# Mutating an antibody Fv against the ATP synthase epsilon chain

The target was the epsilon chain, a small subunit of ATP synthase.

Target sequence: MSALKVELVAADRKVWEGEAASVSARSIDGELGILPGHTPLLGVLVTGDVRIHTGGGTETVTIDSGFLSVDHDRVVIVADNVDAASLTSAQTA

Starting Fv: VH: EVQLVQSGAEVKKPGESLKISCKGSGYTFTSYYIAWVRQMPGKGLEWMGMIYPGSSYIKYSPSFQGQVTISADKSITTAYLQWSSLKASDTAMYYCARQDKNYTLAADYWGQGTLVTVSS VL: DIVMTQTPLSSPVTLGQPASISCRSSQSSVSEIWLYLFSWLQQRPGQPPRLLIYKGSDRFSGVPDRFSGSGAGTDFTLKISRVEAEDVGVYYCMQIGPISSTFGGGTKVEIK

The site was mostly beta strand, with hydrophobic target residues such as Leu42, Val44, Phe67 and Val78 alongside charged ones such as Asp29, Arg74 and Asp80. All structures and binding effects here were computed, not measured. Numbering is sequential along each chain, with no antibody scheme applied.

## Variant 1

Carrying heavy-chain Asn102Phe/Leu105Asp and light-chain Ile33Phe, the binder was predicted to attach far less firmly than the start, which remained the working design. Heavy-chain Leu105 had rested on target Leu42, Val44 and Phe67, and light-chain Ile33 on target Val76 and Val78, while heavy-chain Asn102 only grazed the target. Burying a carboxylate in a hydrophobic patch was probably costly, but no reliable pose emerged to show it.

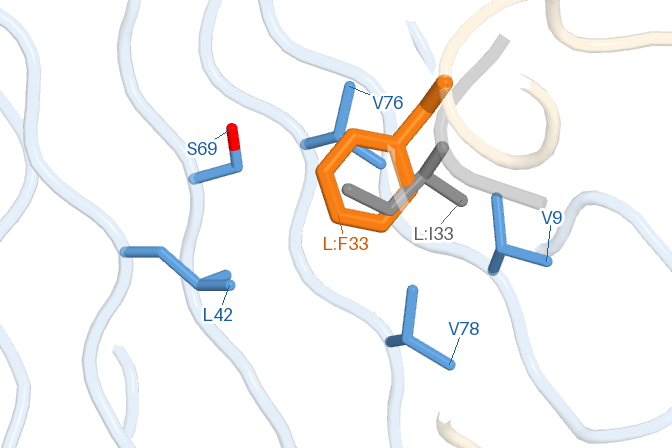
Light-chain Ile33Phe near target Val76 and Val78, with the old side chain gray, the new one orange and target residues blue. These views use one predicted model apiece and draw its polar contacts as dashes; the text counts only contacts that most of the models share.

## Variant 2

The variant with heavy-chain Tyr57Trp and light-chain Ile33Trp/Gly97Phe bound far worse than the working design, according to the prediction. Heavy-chain Tyr57 had lain against target Ile28 and Val46, and light-chain Gly97 had just reached target Phe67. Every mutation added bulk, so crowding is plausible, though the new pose was too uncertain to interpret.

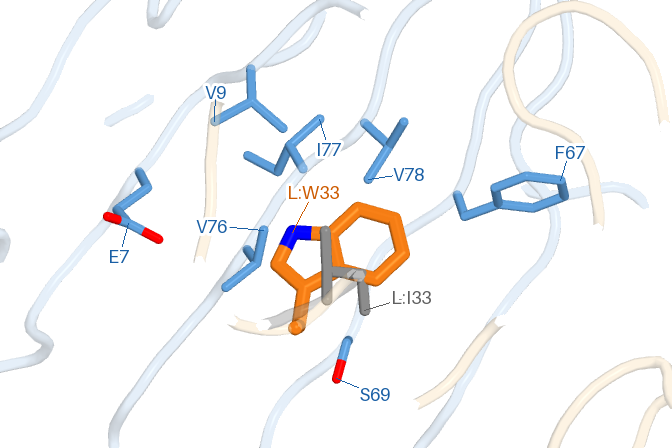
Light-chain Ile33Trp, laid onto the earlier pose, near target Phe67, Val76 and Val78.

## Variant 3

Judged against the working design, heavy-chain Tyr103Val/Leu105Asp with light-chain Ser31Ala gave greatly diminished predicted binding. Heavy-chain Tyr103 had only brushed target Leu42, whereas light-chain Ser31 had hydrogen-bonded to target Glu7, which an alanine side chain cannot do. Again there was no dependable pose. Leu105Asp, shared with variant 1, is a natural suspect but was never tested alone.

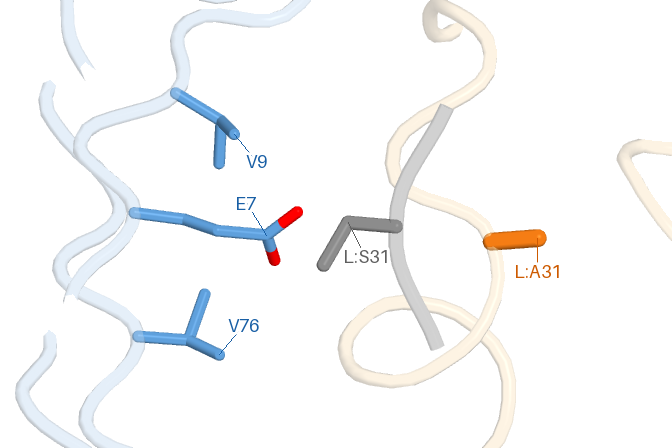
Light-chain Ser31Ala, laid onto the earlier pose, near target Glu7, Val9 and Val76.

## Variant 4

The heavy-chain Tyr33Phe form was predicted to grip the target far more tightly, and became the working design. In CDR-H1, tyrosine had contacted target Val44; phenylalanine kept that contact and also reached target Ile28. Dropping the hydroxyl probably let the ring settle against these aliphatic side chains.

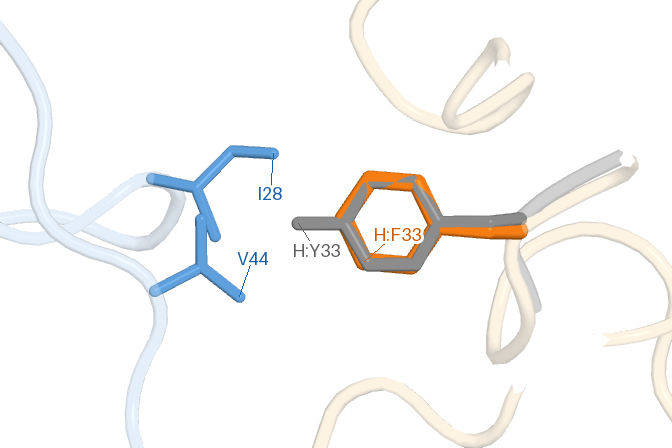
Heavy-chain Tyr33Phe beside target Ile28 and Val44.

## Variant 5

Modelled binding under light-chain Ser31Leu was impaired. In the working design, this CDR-L1 serine sat against target Val9, whereas leucine only skimmed target Val9 and Val78. Nearby, light-chain Ser28 lost its hydrogen bonds to the backbone of target Ala11 and Asp12. Despite new contacts elsewhere, the larger side chain seems to have unseated the loop.

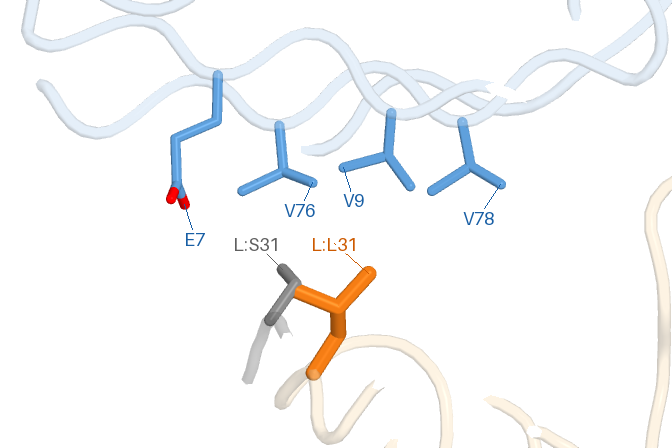
Light-chain Ser31Leu near target Glu7, Val9 and Val78.

## Variant 6

Introduced into the working design, light-chain Ser29Phe produced a loss in predicted binding. Serine had hydrogen-bonded to the backbone of target Ala10 and Ala11 and leaned on target Arg13. Phenylalanine hardly touched target Ala11, and light-chain Ser28 lost its backbone pairing too. A bulky ring probably could not fit where the backbones ran so close.

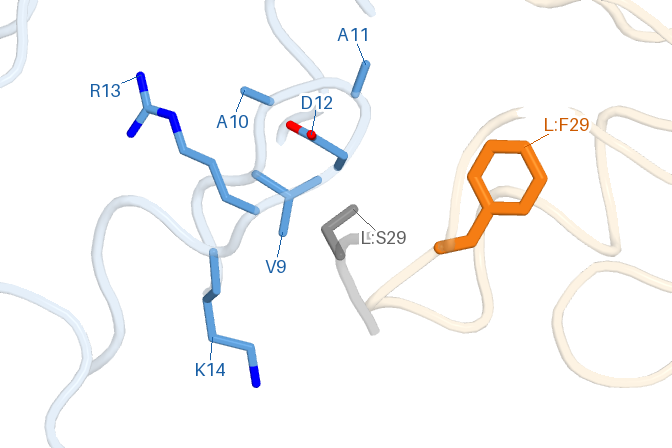
Light-chain Ser29Phe alongside target Val9 through Lys14.

## Variant 7

Carrying heavy-chain Leu105Gly, the binder was expected to attach less firmly. This CDR-H3 leucine had covered target Leu42 and Phe67, but glycine scarcely reached the former, and light-chain Leu37 also lost contact with target Phe67. The leucine apparently completed a hydrophobic cluster involving both antibody chains.

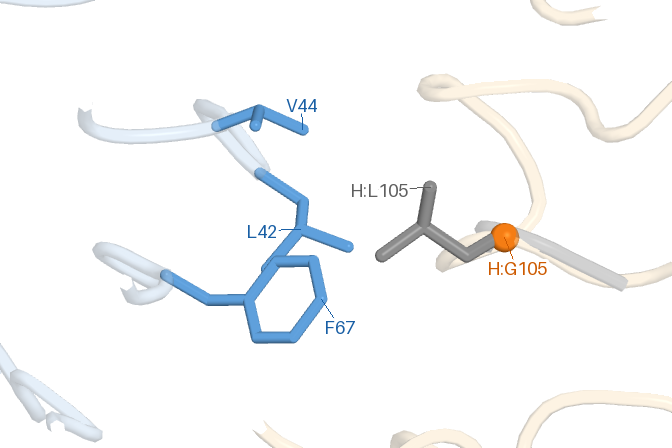
Heavy-chain Leu105Gly facing target Leu42, Val44 and Phe67.

## Variant 8

The light-chain Ser31Gly variant bound worse in the prediction. Serine's contact with target Val9 disappeared, and glycine made no lasting contact of its own. With leucine also disfavored, this position seemed to need a small side chain that filled the space without crowding or loosening the loop.

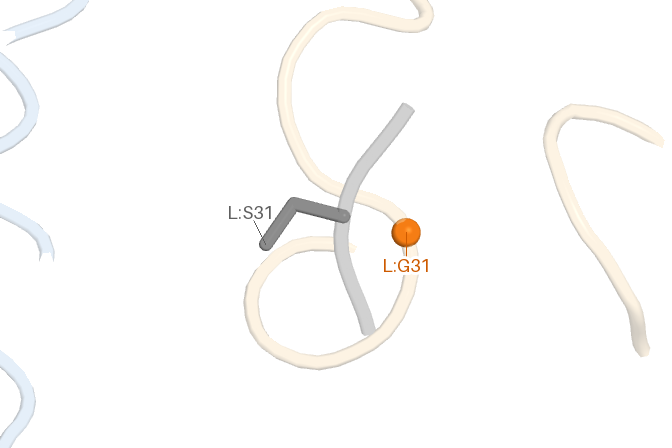
Light-chain Ser31Gly, with the old binder laid onto the new pose and no target residue close enough to draw.

## Variant 9

Judged against the working design, heavy-chain Phe33Val conferred improved predicted binding and was carried forward. Valine gave up the ring's contacts with target Ile28 and Val44 and made no stable replacement. Instead, heavy-chain Ser55 hydrogen-bonded to the target Ile28 backbone, and heavy-chain Tyr52 engaged target Asp29. A smaller residue may have let CDR-H2 approach more closely. However, the Tyr52 hydrogen bond had also appeared in variants 5 to 8, so it cannot explain the gain by itself.

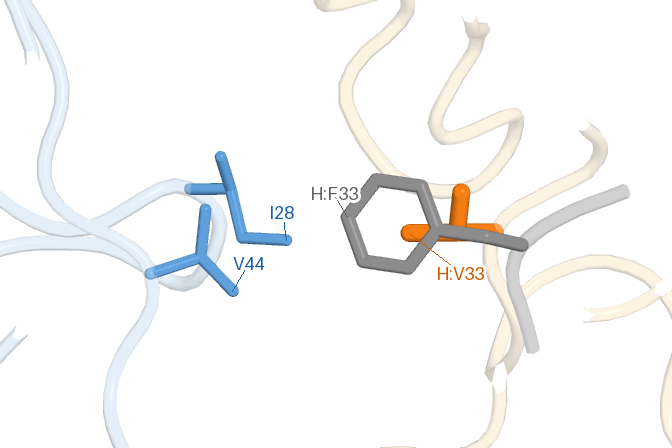
Heavy-chain Phe33Val near target Ile28 and Val44.

## Variant 10

The form with heavy-chain Thr104Gly and light-chain Tyr36Lys/Ile99Arg was modelled to grip more tightly, and became the working design. Light-chain Lys36 hydrogen-bonded to target Ser69, which tyrosine had merely grazed. Light-chain Arg99 lay against target Asp80 as isoleucine had, perhaps adding charge attraction, though no salt bridge appeared. Heavy-chain position 104 stayed at the fringe of target Leu42. No mutation was isolated, so the credit belongs to the set.

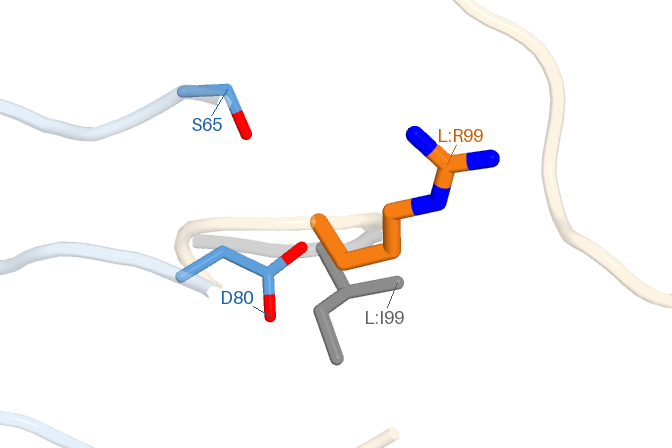
Light-chain Ile99Arg near target Ser65 and Asp80.

## Variant 11

Predicted binding under heavy-chain Tyr52Phe and light-chain Leu37Tyr/Pro98Thr was severely impaired. Heavy-chain Phe52 lost target Asp29, while light-chain Tyr37 added a hydrogen bond to the target Gly43 backbone. Light-chain Pro98 had rested on target Val78, Ala79 and Asp80; threonine lay along target Ser65 to Phe67 instead and hydrogen-bonded to target Asp80. The new bonds apparently could not offset the lost proline packing and a loosening of CDR-L1 from target Ala11.

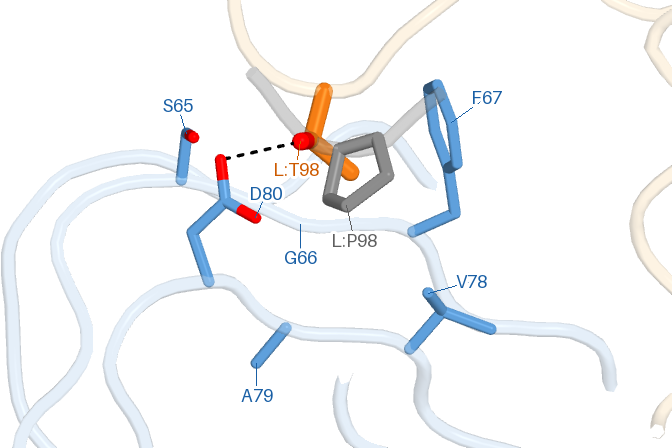
Light-chain Pro98Thr among target Ser65, Phe67, Val78 and Asp80.

## Variant 12

Introduced into the working design, heavy-chain Lys101Glu with light-chain Glu32Ser/Trp34Tyr produced a loss in computed binding. Heavy-chain Glu101 put a negative charge beside target Asp29, formerly lysine's salt-bridge partner. Light-chain Ser32 gave up the salt bridge to target Arg74, and light-chain Tyr34 kept target Val78 but lost target Ala11. Any of these could have contributed.

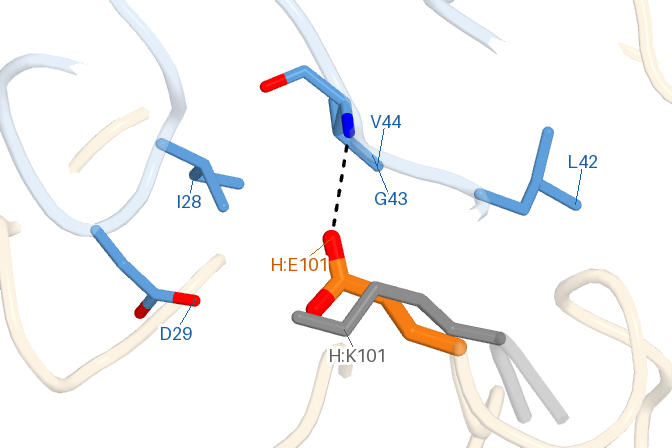
Heavy-chain Lys101Glu near target Asp29 and Val44.

## Variant 13

Carrying heavy-chain Lys101Phe and light-chain Gln27Ile/Ile96Leu, the binder was predicted to attach about as firmly, and the working design stayed unchanged. Phenylalanine traded the salt bridge with target Asp29 for contact with target Ile28, suggesting that hydrophobic packing could substitute for charge here. Light-chain positions 27 and 96 kept their respective target partners, Ala11 and Phe67.

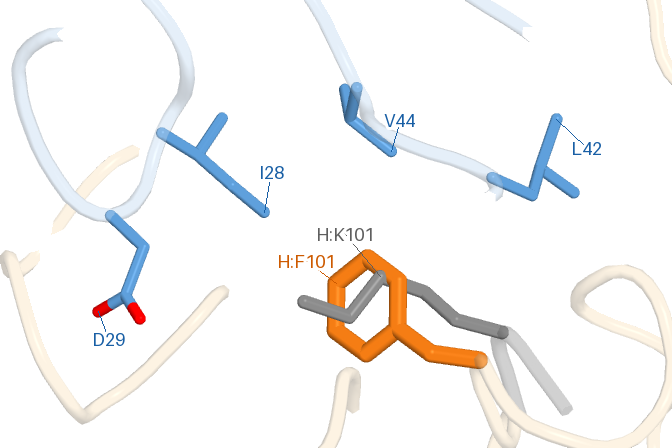
Heavy-chain Lys101Phe near target Ile28, Asp29 and Val44.

## Variant 14

The light-chain Ile33Leu variant bound about equally in the prediction and was not kept. Leucine retained target Ser69, Val76 and Val78 and added target Phe67 and Ile77, while light-chain Pro98 exchanged target Val78 for Phe67. This looked like packing redistributed without net benefit.

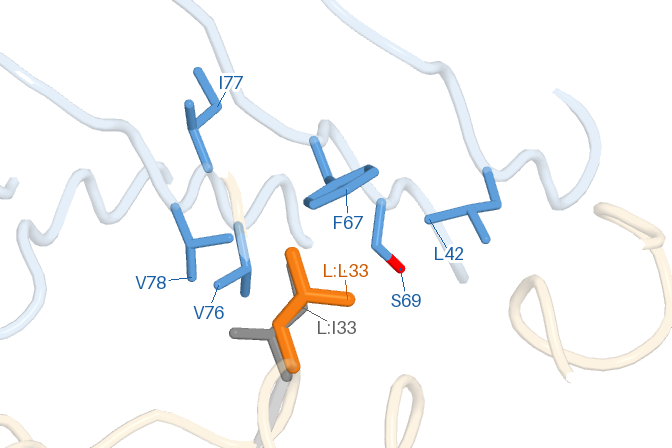
Light-chain Ile33Leu among target Phe67, Ser69, Val76, Ile77 and Val78.

## Variant 15

Judged against the working design, heavy-chain Tyr52Ala conferred essentially no change in predicted binding and was not adopted. Alanine still touched target Ile28 but lost target Asp29, and heavy-chain Ser55 switched from hydrogen bonding to packing against target Ile28. The tyrosine's hydrogen bond therefore seemed dispensable, making its loss an unlikely sole cause of variant 11's result.

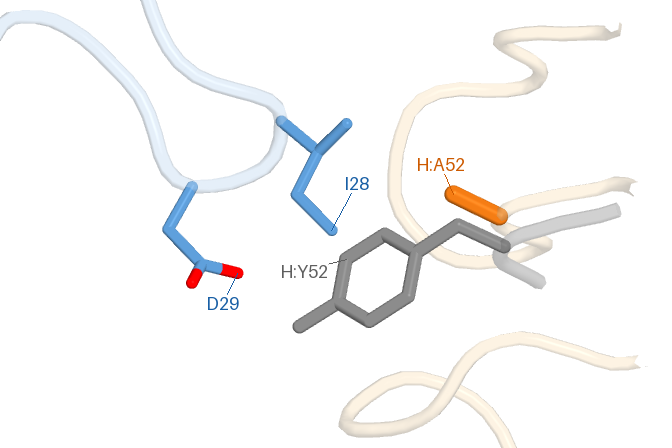
Heavy-chain Tyr52Ala beside target Ile28 and Asp29.

## The best design and what the predictions favor

The best design was variant 10, predicted to bind far better than the start. It carried heavy-chain Tyr33Val/Thr104Gly and light-chain Tyr36Lys/Ile99Arg.

Final Fv: VH: EVQLVQSGAEVKKPGESLKISCKGSGYTFTSYVIAWVRQMPGKGLEWMGMIYPGSSYIKYSPSFQGQVTISADKSITTAYLQWSSLKASDTAMYYCARQDKNYGLAADYWGQGTLVTVSS VL: DIVMTQTPLSSPVTLGQPASISCRSSQSSVSEIWLKLFSWLQQRPGQPPRLLIYKGSDRFSGVPDRFSGSGAGTDFTLKISRVEAEDVGVYYCMQIGPRSSTFGGGTKVEIK

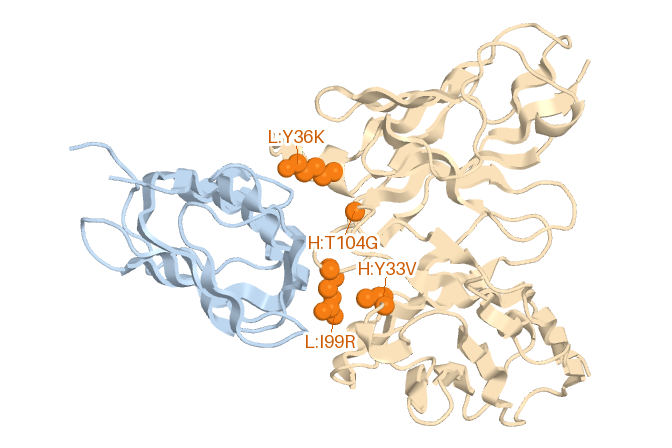
The whole final complex, with the target pale blue, the binder pale orange and side chains differing from the start as orange spheres.

The predictions favored hydrophobic cover for the target's strands, supplied by heavy-chain Leu105 and light-chain Ile33 (or leucine), Trp34, Leu37, Ile96 and Pro98. They also favored small serines at light-chain 29 and 31, with CDR-L1 paired to the backbone of target Ala11. At heavy-chain 33, valine ranked above phenylalanine, and phenylalanine well above tyrosine.

Around that core, the favored design set light-chain Glu32, Lys36 and Arg99 against target Arg74, Ser69 and Asp80, although none was tested alone. Heavy-chain 52 tolerated alanine, and heavy-chain 101 accepted phenylalanine in combination. The predictions argued against removing the heavy-chain Leu105 side chain, adding bulk at light-chain 29 or 31, or putting glycine at light-chain 31. More tentatively, since these came in groups, they disfavored acids at heavy-chain 101 or 105, aromatics at light-chain 33 and threonine in place of light-chain Pro98.